A binder for this bacterial DUF4286 domain-containing protein faces a mixed chemical surface, where exposed strand backbone and hydrophobic side chains lie beside polar and acidic loops. Covering the nonpolar parts is favorable, but any polar group that loses its water in the process needs a new partner.

Target sequence: MILFNTTFNLDTAVEAAWLQWARDVYFTLALDSGYVHKHHLMKLRYEDENNGSTYSLQLFFEKDTHLEKFLVEYEFKAMEELSMRFGANAVYFQTMLDVVI

Starting minibinder, 76 residues: GIIHLVVPVPSDGSDLEADVVVRDEEGNITANSNVVAKDKAEMDRKLRRLIRLARDVLGIDVGLEIEFAFDELEPN

The structures are computed, and so is every verdict on whether a substitution helps, harms or preserves binding; nothing here is measured.

The starting binder meets the target mainly through its third strand, which pairs with the backbone of target Gln94, and its first helix, which lies across the target's strands. Each design is made from and compared with the reference, meaning the best design so far, initially the starting sequence. All substitutions are in the binder.

## Design 1: Arg49Lys

Binder Arg49, on the helix, hydrogen-bonds to the side chain and backbone of target Asn9, rests against Asn9 and Val91, and forms a salt bridge with Asp11. With lysine here, the design ranks worse. Lysine keeps the salt bridge and the Val91 contact but loses Asn9, suggesting that positive charge alone cannot replace arginine's broad, hydrogen-bonding guanidinium group.

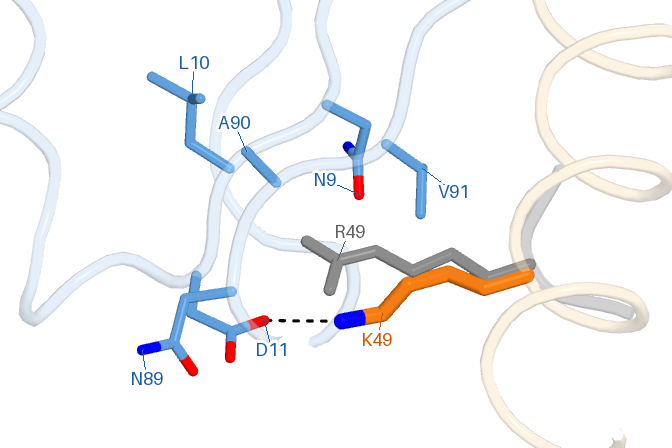
Arg49Lys, with the old side chain in gray, the new one in orange, and target residues including Asn9, Asp11 and Val91 in blue. Throughout, dashed lines are the polar contacts of just the one model drawn; the text counts only contacts that most of the models share.

## Design 2: Thr30Leu

On the binder's third strand, Thr30 only grazes target Gln94, Thr95 and Met96. Leucine is predicted to be tolerated, without gain, so the reference stands. It just brushes Thr95, probably too peripheral a contact for the added hydrophobic surface to matter.

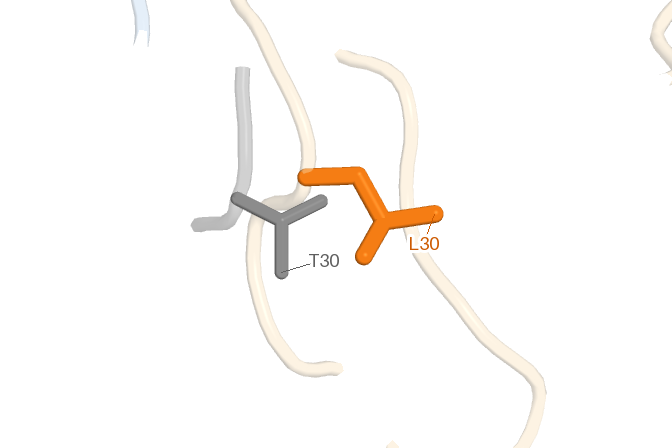
Thr30Leu, with no target residue close enough to be drawn.

## Design 3: Arg49Phe

An aromatic ring replaces the binder arginine that engages target Asn9, Asp11 and Val91. The substitution is predicted to be severely damaging, and the model finds no reliable arrangement of the complex. Phenylalanine's side chain offers neither charge nor hydrogen bonds, which likely leaves this polar patch without a partner.

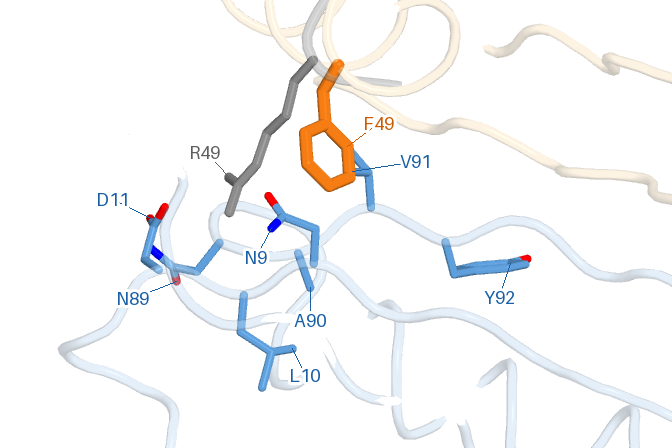
Arg49Phe laid onto the reference's pose, near target Asn9, Asp11 and Val91.

## Design 4: Arg49His

Histidine puts a polar ring where binder Arg49 meets target Asn9, Asp11 and Val91. This design ranks far worse, and its placement on the target is uncertain. Histidine can hydrogen-bond, but it is short and mostly neutral, so it probably cannot span arginine's partners.

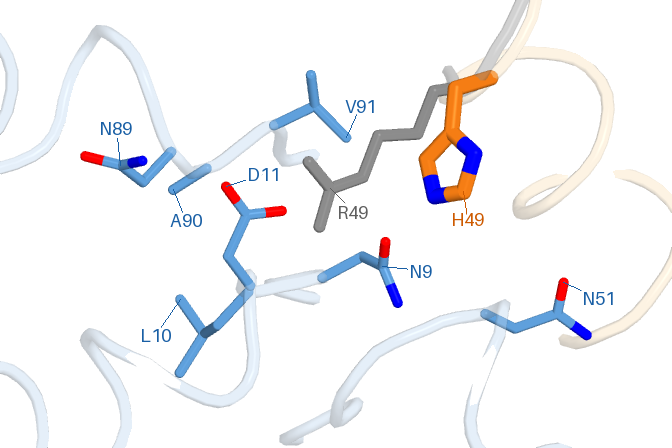
Arg49His laid onto the reference's pose, beside target Asn9, Asp11 and Val91.

## Design 5: Asp56Arg

Binder Asp56, further along the helix, has no persistent contact with the target. Reversing its charge is predicted to improve binding, and this design becomes the reference.

Arg56 lies against target Asn51 and hydrogen-bonds to its backbone. Longer reach plausibly helps, as may replacing a negative charge near target Glu47. Other contacts shift too: binder Lys46 moves its hydrogen bond from target Gly87 to Ser83, binder Arg49 loses its bond to the target's Asn9 backbone, and binder Ala31 leaves target Phe93.

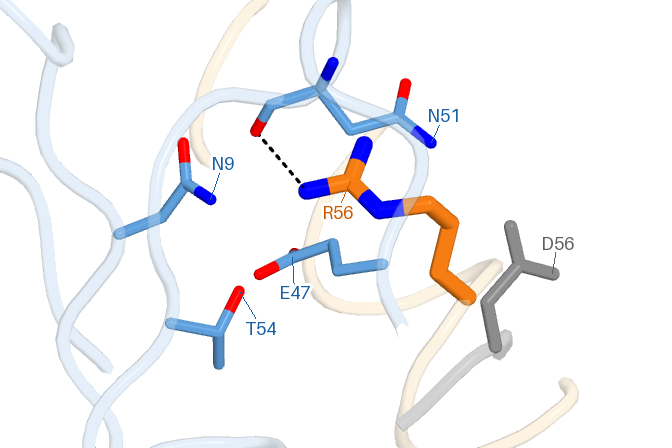
Asp56Arg with target Asn9, Glu47, Asn51 and Thr54.

## Design 6: Ser33Leu

Ser33, on the binder's third strand, hydrogen-bonds to the backbone of target Tyr92 and sits against Phe93. Leucine makes the design much less likely to bind, by the model, which yields no trustworthy complex. The likely cost is twofold: the hydroxyl is gone, and a bulky group must fit where the chains approach closely.

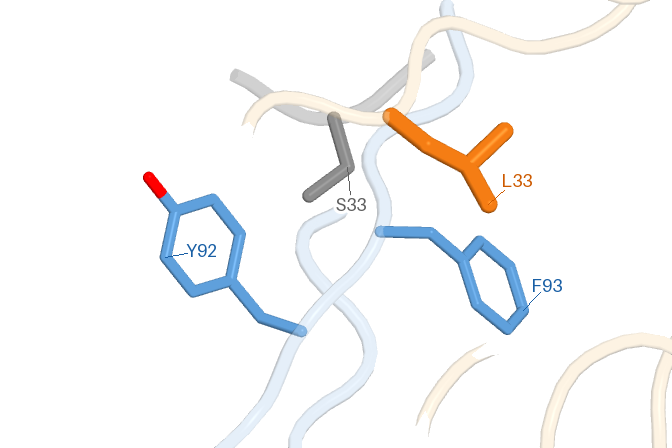
Ser33Leu beside target Tyr92 and Phe93.

## Design 7: Lys46Ala

In the binder's helix, Lys46 hydrogen-bonds to target Ser83 and lies along Gly87, Ala88 and Val91. Trimming it to alanine leaves the ranking about the same, and the reference is unchanged.

Ala46 touches only target Ala88. Elsewhere, binder Glu42 gains a hydrogen bond to that residue's backbone, and binder Arg49 regains a salt bridge with target Asp11. Such shifts may compensate, or lysine's contacts may barely repay the cost of partly burying its charge.

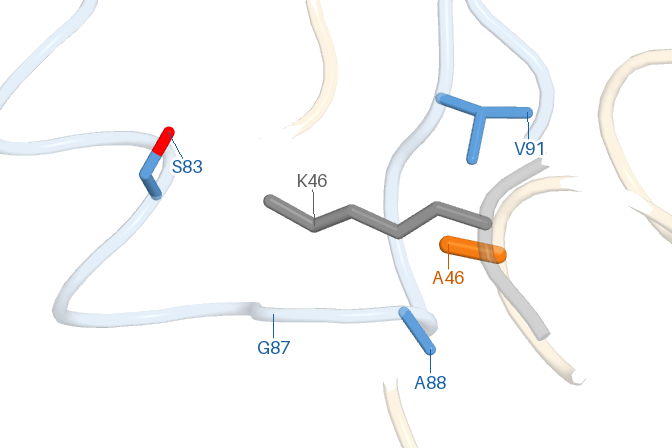
Lys46Ala with target Ser83, Gly87, Ala88 and Val91.

## Design 8: Leu58Val

Binder Leu58 leans from the helix onto target Phe93. Shortening it to valine is predicted to impair binding. Valine still reaches the ring, which now also meets binder Val20 and Val22 but loses binder Val57. The contacts give no clear cause, though a poorer fit or valine's lower helix propensity could contribute.

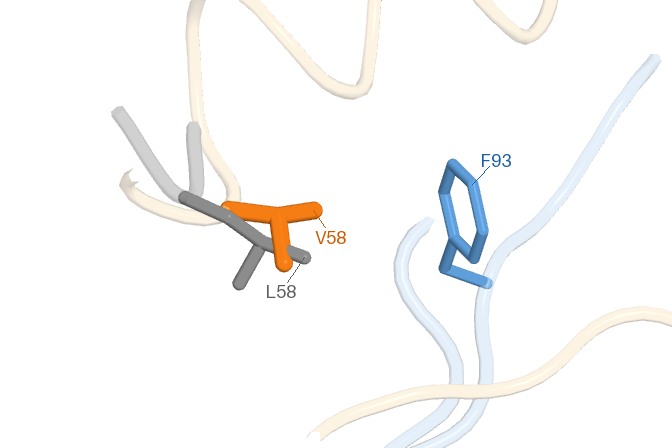
Leu58Val next to target Phe93.

## Design 9: Arg49Phe

Phenylalanine is now tested in the reference carrying Arg56, where binder Arg49 hydrogen-bonds to target Asn9 and the Leu10 backbone and touches Asp11 and Val91. The design ranks far worse, with no dependable binding geometry. Arg56 apparently cannot make up for the polar interactions lost at position 49.

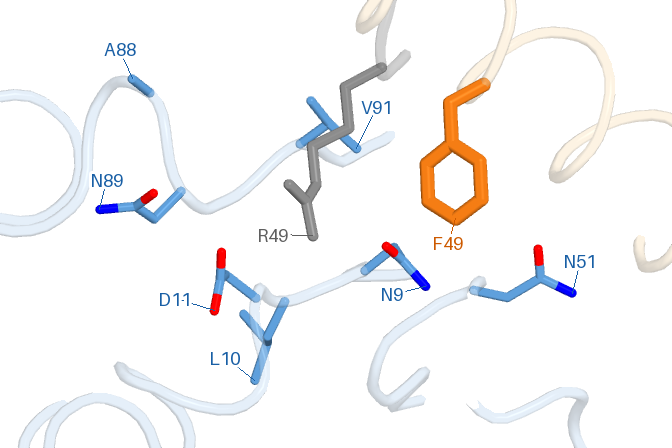
Arg49Phe among target residues including Asn9, Leu10, Asp11 and Val91.

## Design 10: Lys46Met

Methionine is an uncharged chain of roughly similar length to binder Lys46, which bonds to target Ser83 and contacts Gly87, Ala88 and Val91. The substitution is predicted to be advantageous and is carried forward.

Met46 gives up the hydrogen bond but covers target Ala88 and Val91, probably supplying more packing than alanine without lysine's cost of shedding water. Binder Glu42 now touches target Ala88, and binder Arg49 recovers its bond to the target's Asn9 backbone and its Asp11 salt bridge. Binder Arg56 loses its hydrogen bond to target Asn51.

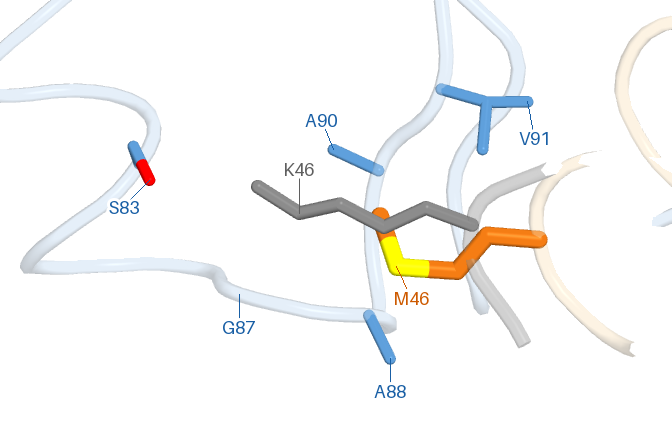
Lys46Met with target Ser83, Gly87, Ala88, Ala90 and Val91.

## Design 11: Asn32Thr

Binder Asn32 pairs backbone to backbone with target Gln94 and also hydrogen-bonds to its side chain. The threonine design ranks better and takes over as the reference. Only the backbone pairing remains, so new contacts do not explain the gain. Threonine's branched side chain favors strand conformations and may steady the binder in the shape needed for pairing.

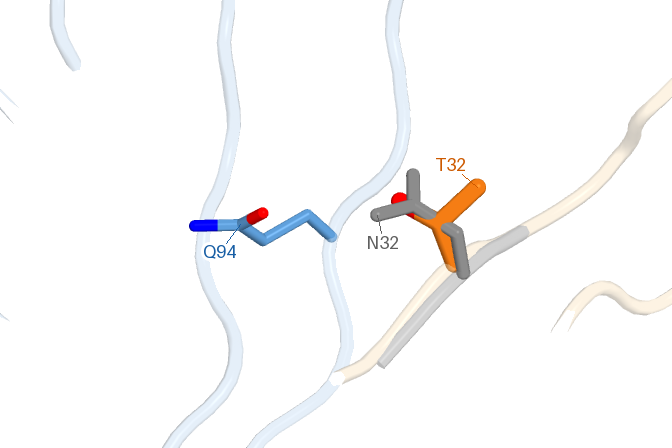
Asn32Thr opposite target Gln94.

## Design 12: Glu42Phe

Glu42, on the binder's helix, rests against Ala88 in a target loop. Phenylalanine here is predicted to impair binding greatly. The ring scarcely reaches Ala88, and binder Arg49 loses its bond to the target's Asn9 backbone. These modest changes do not fully explain so large a drop; the position may be too exposed for a big hydrophobic group.

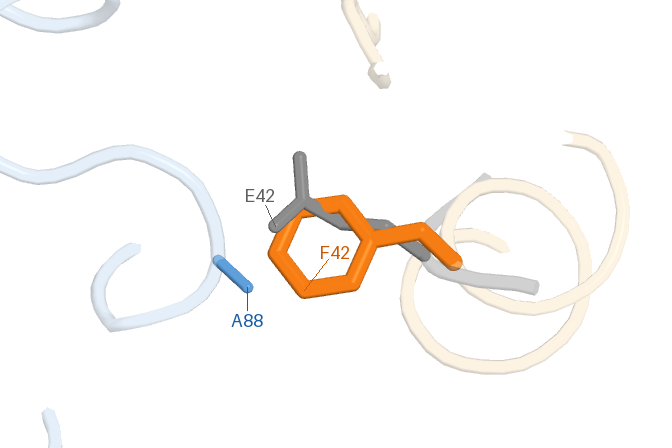
Glu42Phe near target Ala88.

## Design 13: Met46Trp

Binder Met46 lies over target Gly87, Ala88 and Val91 in the current reference. With tryptophan, the design ranks far worse. The indole still contacts Ala88 and Val91, but binder Arg49 loses both its packing against target Asn9 and its bond to that backbone. A large, rigid ring seems to disturb its neighbor on the helix in a way that slimmer side chains do not.

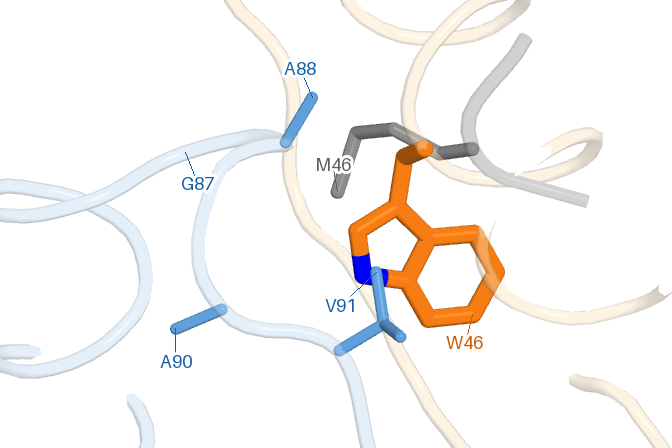
Met46Trp with target Gly87, Ala88, Ala90 and Val91.

## Design 14: Ala54Ile

Ala54, on the binder's helix, touches target Phe93. Isoleucine makes the design more likely to bind, by the model, and joins the reference. Ile54 meets the same ring, while binder Leu50 slips out of close contact with it. The larger side chain probably covers the aromatic surface more fully than a methyl group can.

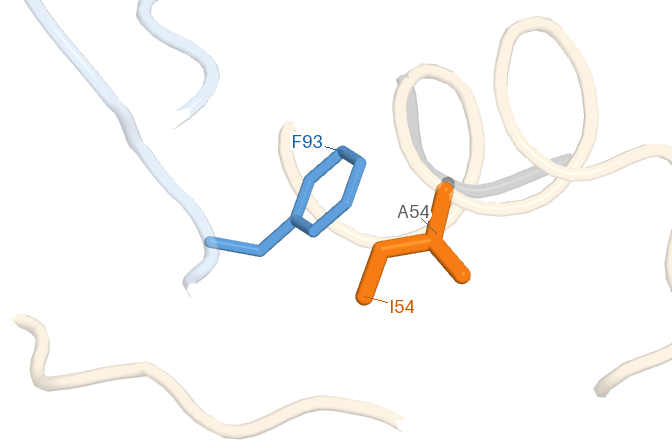
Ala54Ile beside target Phe93.

## Design 15: Leu50Met

Binder Leu50, also on the helix, now only skims target Val91, Tyr92 and Phe93. Methionine is predicted to be tolerated, with no advantage, so leucine stays. Met50 does settle against Val91, but binder Met46 and Arg49 already contact that residue, perhaps leaving little to gain.

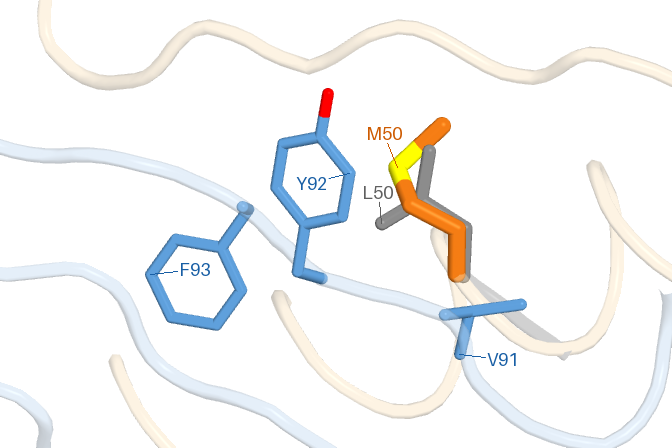
Leu50Met with target Val91, Tyr92 and Phe93.

## Design 16: Leu53Tyr

Binder Leu53 projects from the helix onto target Asn9 and Phe93. Tyrosine is predicted to be highly damaging. It keeps the Asn9 contact, presses against target Thr54 and hydrogen-bonds to Glu47 and Thr54, but it leaves Phe93, and binder Val57 loses target Thr7. New hydrogen bonds largely replace ones to water, and here they probably cannot repay the disrupted packing.

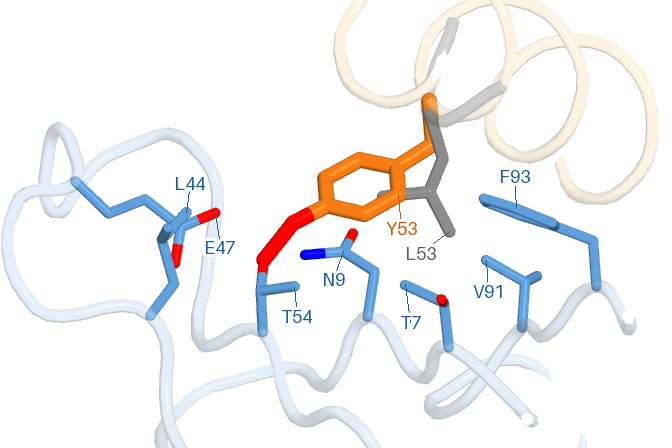
Leu53Tyr among target residues including Thr7, Asn9, Glu47, Thr54 and Phe93.

## Design 17: Thr30Ile

Isoleucine keeps the branched shape of binder Thr30, which lightly brushes target Gln94 and Thr95, but lacks its hydroxyl. The design ranks about level with the reference and is not carried forward. Ile30 makes the same faint contacts, consistent, as with leucine, with a position at the margin of the interface.

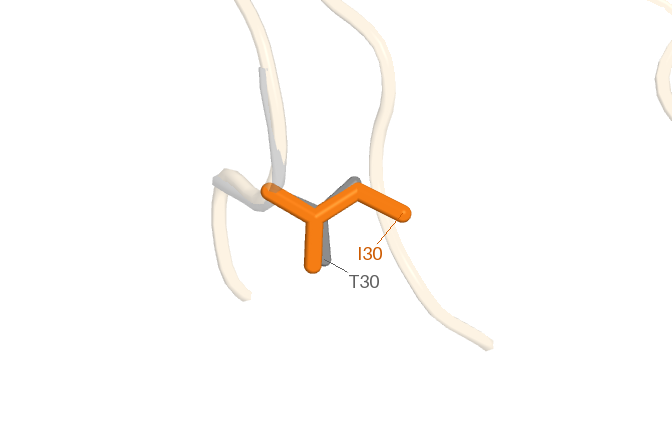
Thr30Ile, with no target residue near enough to appear.

## The resulting binder

The best design overall is design 14, which carries Asn32Thr/Lys46Met/Ala54Ile/Asp56Arg. It ranks far better than the start, and its interface is predicted with confidence.

Final sequence: GIIHLVVPVPSDGSDLEADVVVRDEEGNITATSNVVAKDKAEMDRMLRRLIRLIRRVLGIDVGLEIEFAFDELEPN

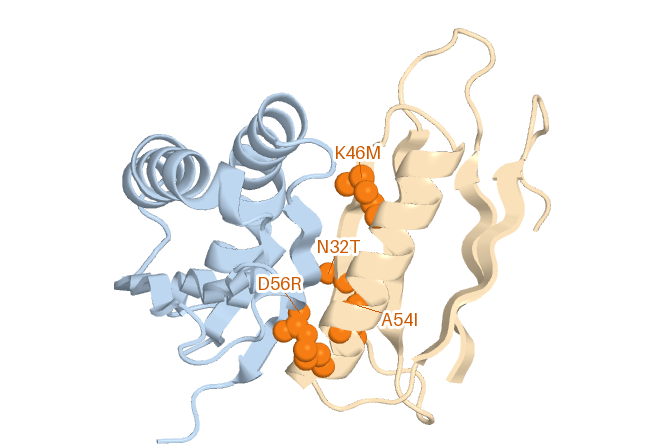
The final complex, with the target in pale blue, the binder in pale orange, and side chains that differ from the start as orange spheres.

## What this target wants

The predictions favor an aliphatic cluster around target Phe93, built from binder Leu53, Ile54, Val57 and Leu58. Fit matters at each position: isoleucine outranks alanine at 54, while leucine outranks valine at 58 and tyrosine at 53. A neighboring patch, target Ala88 and Val91, is best served by flexible, nonpolar methionine at binder position 46.

Around this packing, the model favors well-placed polar groups. Binder Arg49 engages target Asn9 and Asp11, and no tested replacement matches it. Binder Arg56 contacts target Asn51 and, in the final complex, forms a salt bridge with Glu47. On the binder's strand, the preference is for strand-forming threonine at 32, paired with target Gln94, and small serine at 33, bonded to the backbone of target Tyr92.

The predictions argue against the aromatic substitutions tried at binder positions 42, 46, 49 and 53, and against leucine at 33. They show little to gain from the hydrophobic alternatives tested at 30 and 50.